# Mutating a minibinder against a ribosomal-protein-alanine acetyltransferase

Our target was the ribosomal-protein-alanine acetyltransferase of Desulfobacca acetoxidans.

Target sequence: MRVNSCIRNNPETSNLIFSLATADDLDELVAIENQAFPFPWPCQHFIAELAKDYSRTLLAIRQNRQEREICGYIIFWLIFDEMHILNLAVKTGYRRQGIARALIHRAMQTASCNQVRIVWLEVRPSNQAALSLYHSLGFRCVARRKKYYSETGEDALIMSRALP

Starting binder: MSNAERRAELYEELKRLLQEYAEKHGLPFDPDAPISEWPDVVKSLAERGGDEEFRELNDIFREYRRLQ

The predicted pose of the binder on its target:
């Protein structure tokens, strides 16, 4: 198993570790979610995900001598031989440090270990930063779902990437 | 029972359960569609609160794939 030890390979991700969330992390997750999205998930959604054995809430954690801080998280489902990304957030102040890329990469490694062959996600066409990130990670747009985002009436772009 | 026979049995069980659960939750399901299209329906079940149904389907699929 390869551990993503950013300490050895990337100074910007030094002391960055990855772990699955537990109930002890909920308050911090909700705080990040509320700052990251105009229509944030309520606490009950995170609680529900933690209870599902097919769901993964993977954390990127920066740990110093006396502090442990969640820098971001990714929530995904393993469905048959597919991975579906549901939520991805990076805490304010940690953006543009490659944390979203690292979270997706680590989640896909987990999926590969579970013999997943394809990864799916939905993204707003207006979210150009996310589109650029997903394209750089080898995702391609394959469909459009009309009026998927009920809050704004915006379509969803459906993107996928094959895993080896 | 051979792996091929067991695999076919699991395939039919997956189809039957998915048809039953999709109907229960008011979801469209085409039982003649290839199995590669079934994960979209399974995701829709989970989104509608069918967590036990989702887990059951996923476990059967895991065994089905193991027998390839």

Every structure and effect here was predicted by computer, and none was measured.

## 1. A46W/R55K/R65N

We began with A46W/R55K/R65N, which was predicted to bind less avidly than the starting design, our first incumbent. The mutations put a bulky ring on the binder's second helix and changed arginines on its third. Neither design could be placed reliably on the target, so contacts offered no explanation.

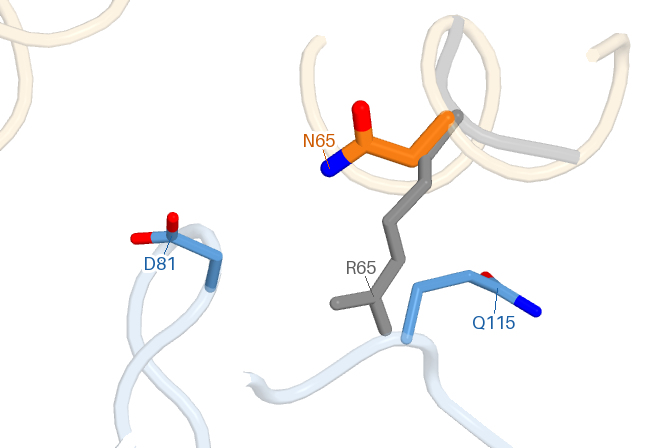
R65N near target Asp81 and Gln115, with the designs superimposed, the old side chain in gray, the new one in orange and target residues in blue. Throughout, dashed lines are the polar contacts of just the one model drawn; the text follows the consensus of the predictions, so the two can differ.

## 2. V42I/D51A/R55M

The predicted effect of V42I/D51A/R55M on binding, judged against the incumbent, was a reduction. Binder Val42, on the second helix, grew slightly, while the third helix lost an acid and a base. With the binding mode still unresolved, we could not apportion the loss.

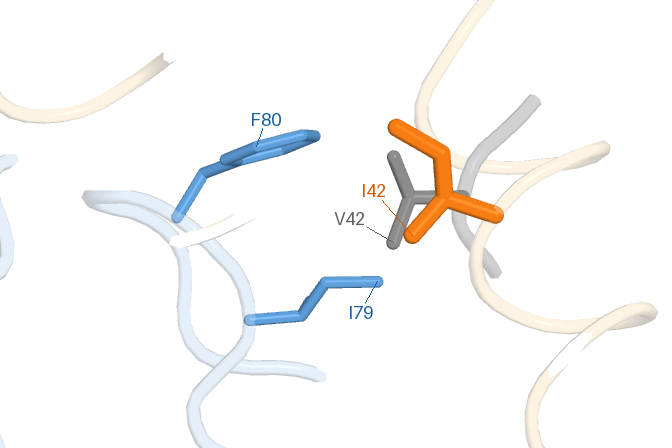
V42I beside target Ile79 and Phe80.

## 3. D51M

With D51M, the binder was expected to bind less tightly. A flexible, nonpolar side chain replaced the aspartate early in the third helix. There were no trustworthy contacts to read, but the result hinted that this position preferred an acid.

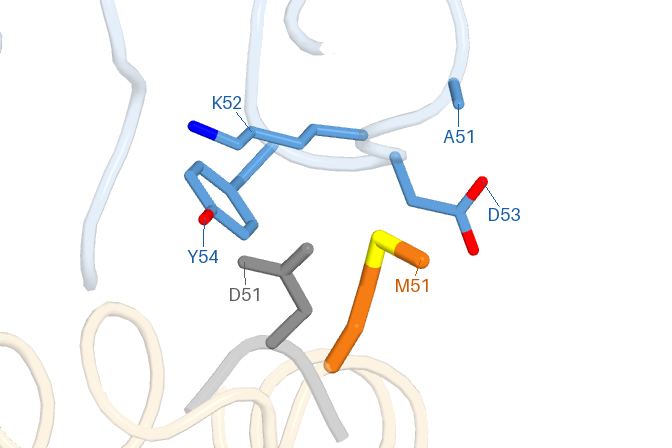
D51M with target Ala51, Lys52, Asp53 and Tyr54.

## 4. A46N/R55Y

The A46N/R55Y variant was predicted to bind less avidly than the incumbent. It put a polar amide on the second helix and an aromatic ring on the third. Again no dependable complex emerged, and the cause stayed open.

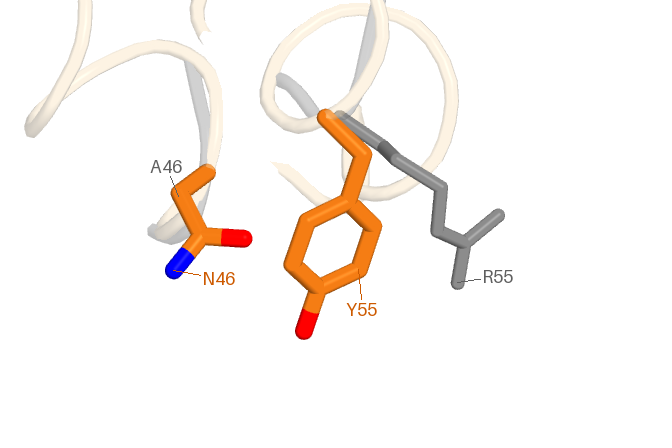
A46N/R55Y with the designs superimposed and no target residue close enough to draw.

## 5. E47H

For E47H, the computed effect on binding was roughly neutral, and the incumbent stayed. Trading this second-helix acid for an imidazole ring left the binder's placement uncertain, so we learned little about what the position could touch.

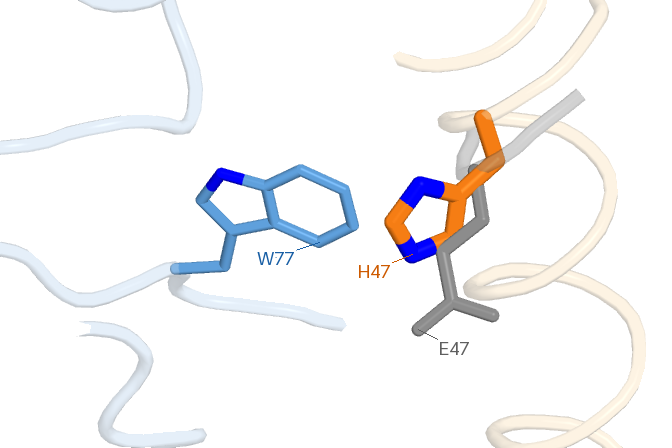
E47H beside target Trp77.

## 6. K43M/D51W

With K43M/D51W, we expected weaker binding. Binder Lys43, on the second helix, lost its positive charge, and binder Asp51 became a large aromatic. Either could have mattered, and we had no credible interface to consult.

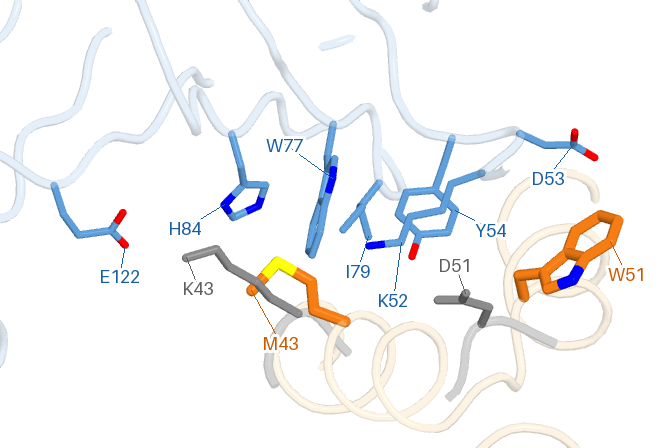
K43M/D51W among target Lys52, Asp53, Tyr54, Trp77, Ile79, His84 and Glu122.

## 7. N58V

The N58V variant was predicted to bind less avidly than the incumbent. In the middle of the third helix, valine removed an amide that could both donate and accept hydrogen bonds. That might have been the cost, although neither model was certain enough to identify a partner.

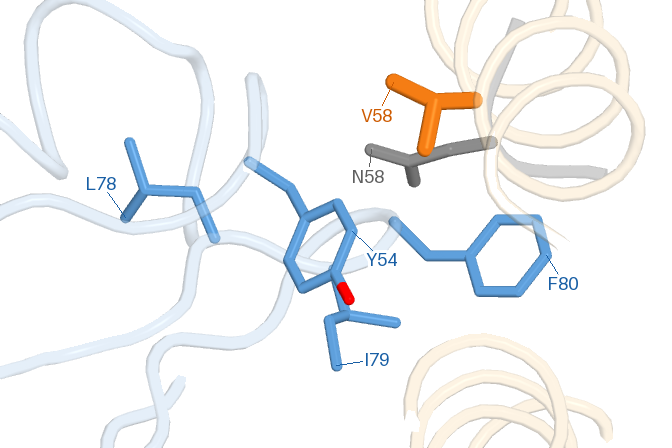
N58V near target Tyr54, Leu78, Ile79 and Phe80.

## 8. L57N/F61L

The modelled effect of L57N/F61L on binding was another reduction. Both mutations took hydrophobic surface from one face of the third helix. This could have affected the interface or the binder's own fold, and the uncertain structures could not tell us which.

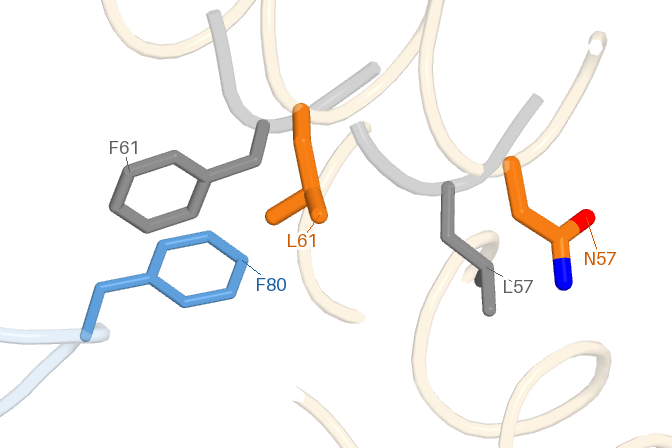
L57N/F61L near target Phe80, with the designs superimposed.

## 9. D51E

With D51E, the binder was expected to bind more tightly, and this variant became the incumbent. For the first time we had a well-defined complex, with binder Glu51 resting against Lys52 in a target loop.

Glutamate kept the negative charge and reached one methylene farther. An acid plausibly suited the neighborhood of a lysine, although no salt bridge appeared, and this contact alone hardly explained why the whole binder settled. We could now see its second and third helices lying against the target's strands and adjoining loops.

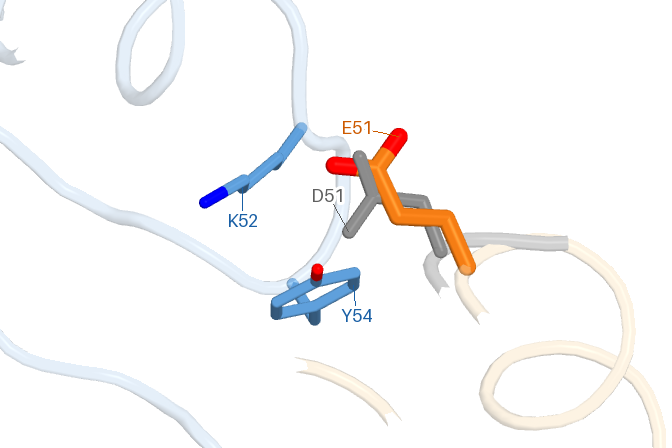
D51E beside target Lys52 and Tyr54.

## 10. P39F/A46V

The P39F/A46V variant was predicted to bind far less avidly than the new incumbent. On the second helix, binder Pro39 had sat against target Phe80 and Glu82, and binder Ala46 against target Trp77. Both replacements were larger, and the defined placement disappeared. Crowding was a reasonable guess, though we could not say at which site.

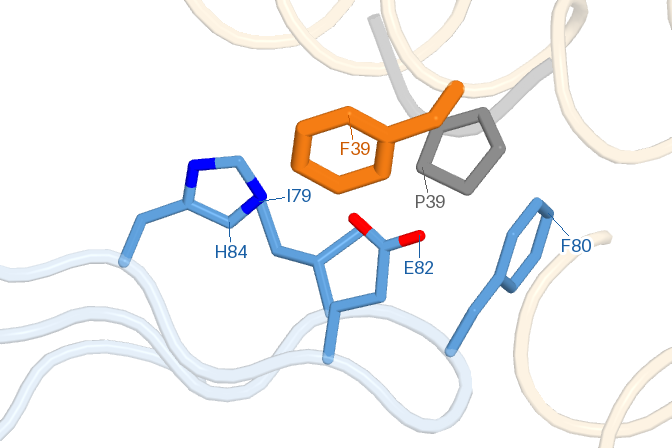
P39F with target Ile79, Phe80, Glu82 and His84.

## 11. K43E/L57I/F61S

For K43E/L57I/F61S, the computed effect on binding was a large reduction. Binder Lys43 had lain along Trp77, Ile79 and His84 on the target's strands, ending in a salt bridge to target Glu122. Binder Leu57 and Phe61 had covered target Phe80, with Phe61 also touching target Asp81.

The variant had no reliable position. Reversing the lysine's charge could have turned attraction into repulsion, and serine offered little to replace an aromatic ring, but these changes were not tested separately.

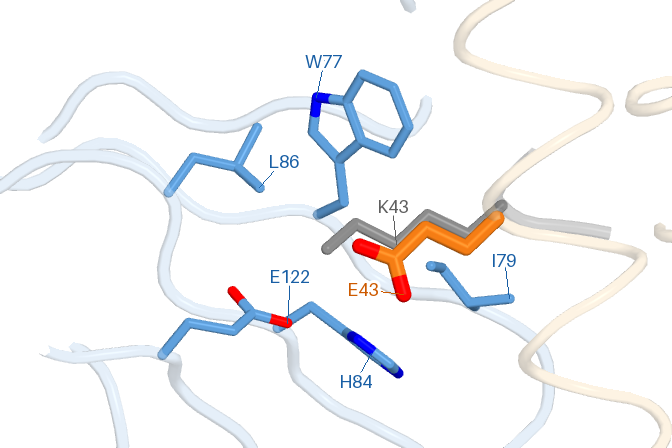
K43E near target Trp77, Ile79, His84, Leu86 and Glu122, with the designs superimposed.

## 12. E51D/N58Q/F61L

With E51D/N58Q/F61L, we expected much weaker binding. The incumbent's Asn58 had hydrogen-bonded to the backbone of target Leu78 and Phe80, which suggested why valine might have fared poorly earlier. Glutamine kept the amide but lengthened its tether, and backbone partners have little freedom to adjust.

The variant also shortened the acid beside target Lys52 and removed the ring beside target Phe80. Any of these might have unsettled the complex, which was no longer well defined.

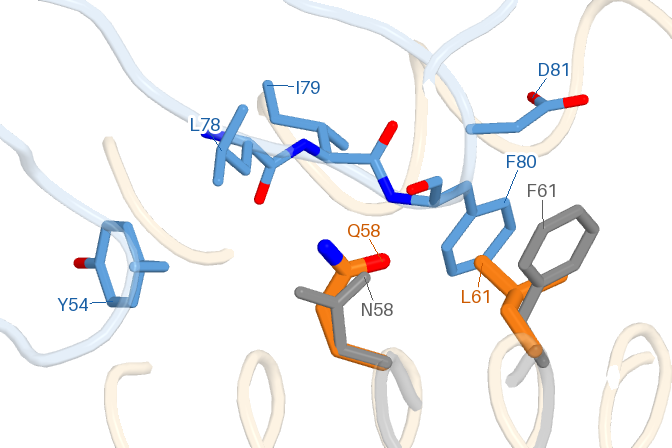
N58Q/F61L near target Tyr54, Leu78, Ile79, Phe80 and Asp81, with the designs superimposed.

## 13. F54W/N58Q/R65E

The F54W/N58Q/R65E variant was predicted to bind far less avidly than the incumbent. Binder Phe54, on the third helix, had contacted target Tyr54 and Ile79, and tryptophan may have been too large there. Binder Arg65 had pressed against the like-charged target Arg117, so an acid looked helpful on paper. Any benefit was hidden in a variant that also altered Asn58 and could not be placed with confidence.

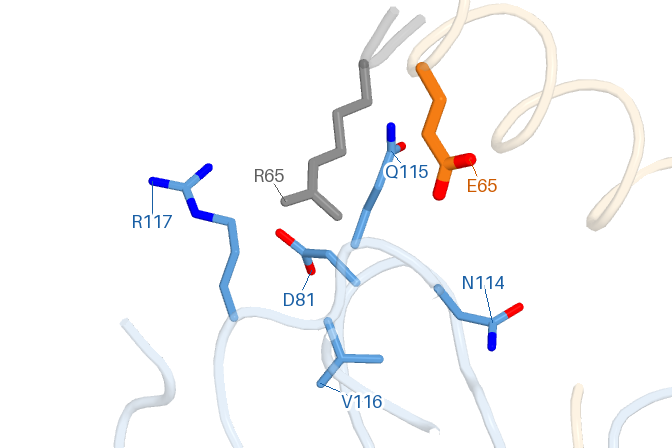
R65E near target Asp81, Asn114, Gln115, Val116 and Arg117, with the designs superimposed.

## 14. R55Y/F61I/R65Y

The computed effect of R55Y/F61I/R65Y on binding was a steep reduction. Binder Arg55 had rested against target Asp53, a reasonable neighbor for a positive charge. Tyrosines replaced it and Arg65, while a branched side chain replaced the flat ring beside target Phe80. The binding mode became uncertain. Every variant lacking Phe61 had now fared worse, though always with other mutations present.

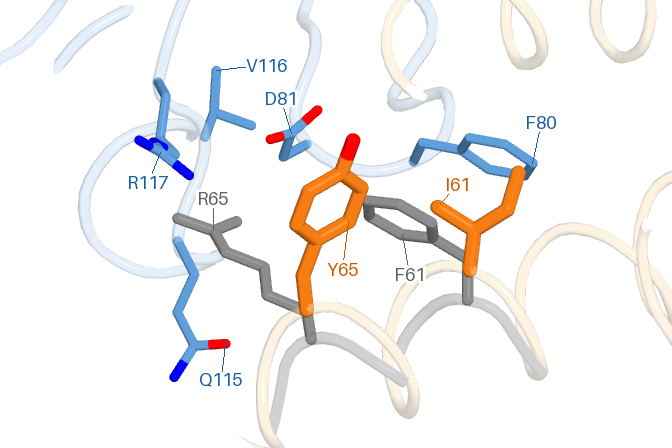
F61I/R65Y near target Phe80, Asp81, Gln115, Val116 and Arg117, with the designs superimposed.

## 15. P39A/F54V

With P39A/F54V, the binder was expected to bind much more tightly, and we carried both mutations forward. Binder Ala39 kept proline's contacts with target Phe80 and Glu82. Binder Val54 still touched target Tyr54 but no longer reached Ile79, and binder Ala46 gained contact with target Tyr54.

Smaller side chains may have let the helices seat more comfortably, though neither mutation could take the credit alone. The gain came despite binder Asp40 losing its salt bridge to target Arg145 and ending up near the like-charged target Glu82.

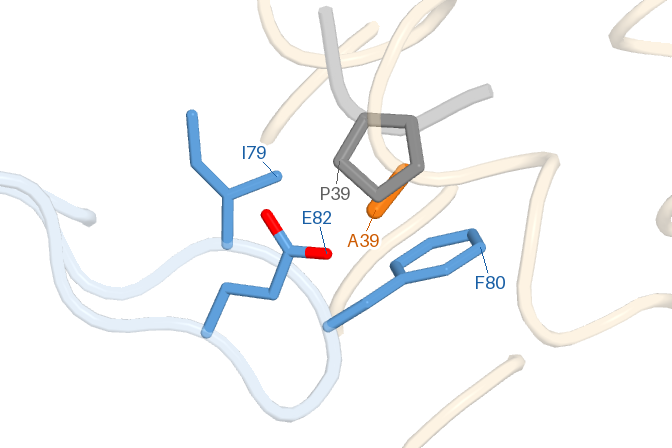
P39A beside target Ile79, Phe80 and Glu82.

## 16. A39M/V42L/L57N

The A39M/V42L/L57N variant was predicted to bind far less avidly than this incumbent. All of the replaced residues had touched target Phe80, and binder Val42 had also met target Ile79. The mutations added bulk at positions 39 and 42 and made position 57 polar. No dependable complex remained, perhaps because the hydrophobic fit around that ring was spoiled.

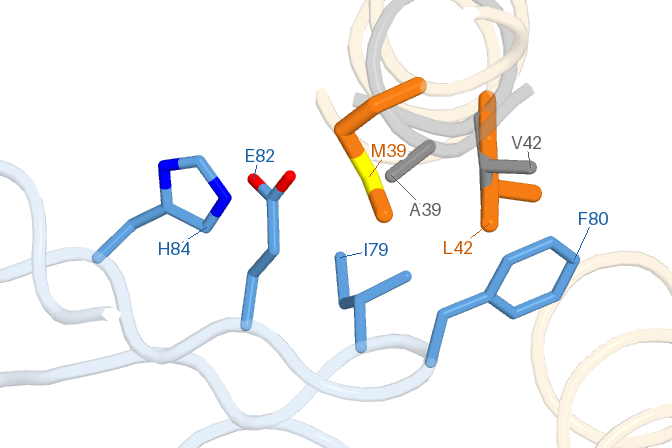
A39M/V42L with target Ile79, Phe80, Glu82 and His84.

## 17. D30N

The modelled effect of D30N on binding was a reduction. This residue sat in a binder loop and made no consistent contact with the target as either acid or amide. The interface therefore did not explain the loss, although an effect on the loop's shape was possible.

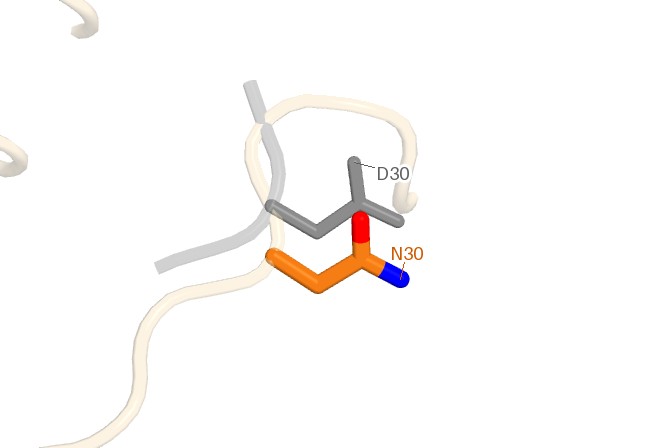
D30N, with no target residue close enough to draw.

## 18. E51D/D59E/R65Q

With E51D/D59E/R65Q, we expected tighter binding, and all three third-helix mutations entered the incumbent. Binder Asp51 kept the contact with target Lys52 and added a hydrogen bond to target Tyr54. Binder Asp59 had been close to the like-charged target Asp53, whereas Glu59 made no lasting contact. Binder Gln65 gave up arginine's salt bridge to target Asp81, now only grazing it, but also removed the positive charge near target Arg117.

The new hydrogen bond and reduced repulsion could each have helped. Notice that we had returned to the original aspartate at position 51, so the better length of acid apparently depended on the surrounding residues.

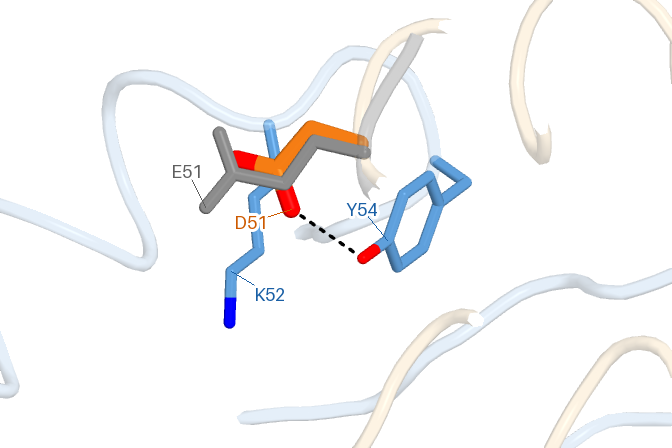
E51D beside target Lys52 and Tyr54.

## 19. V42L

The V42L variant was predicted to bind far less avidly than the incumbent. Binder Leu42 still touched target Ile79 and Phe80, as valine had, but the binder shifted. Its Lys43 lost contact with target Ile79, Leu57 with target Phe80, and Phe61 with target Asp81. This single mutation suggested a tight space, where one extra methylene could lever the neighboring residues away.

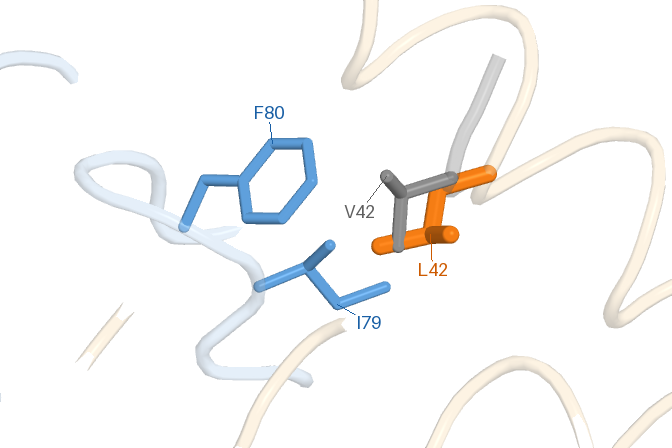
V42L beside target Ile79 and Phe80.

## What this target wanted

The best design was variant 18, which differed from the start by P39A/F54V/D59E/R65Q. It had a confidently modelled interface and was predicted to bind far more tightly than the starting binder.

Final sequence: MSNAERRAELYEELKRLLQEYAEKHGLPFDPDAPISEWADVVKSLAERGGDEEVRELNEIFREYQRLQ

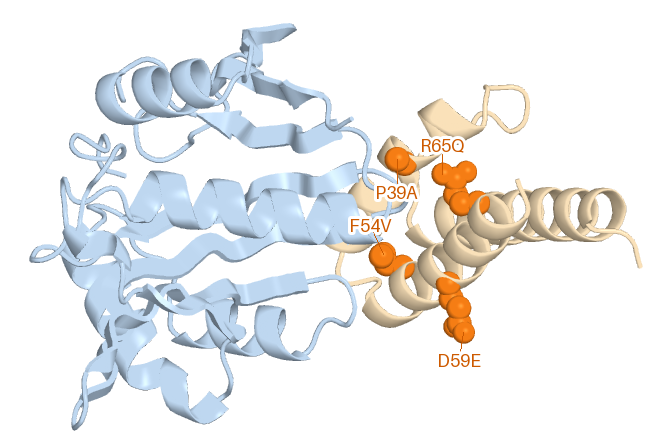
The whole final complex, with the target in pale blue, the binder in pale orange and side chains that differ from the start as orange spheres.

The predictions favored a close hydrophobic fit around target Ile79 and Phe80. Binder Ala39 and Val42 supplied compact side chains there, while Leu57 and Phe61 covered Phe80 from the third helix. Small nonpolar residues, binder Ala46 and Val54, suited target Tyr54, with Ala46 and Glu47 also meeting target Trp77. The evidence on size was clearest at position 42, since the other small residues changed only in combinations.

Around that core, the predictions favored well-placed polar groups: binder Lys43 reaching across the strands to target Glu122, the short amide of Asn58 meeting the target backbone, and an acid at position 51 beside target Lys52 and Tyr54. Binder Arg55 stayed against target Asp53, and the loop residue Asp30 was better kept, for reasons the contacts did not reveal.

What the predictions suggested avoiding was extra bulk at binder positions 39, 42, 46 and 54, lost hydrophobic surface at 57 and 61, and nonpolar replacements at 51 or 58. More tentatively, they favored keeping like charges away from target Asp53 and Arg117, even at the price of a salt bridge.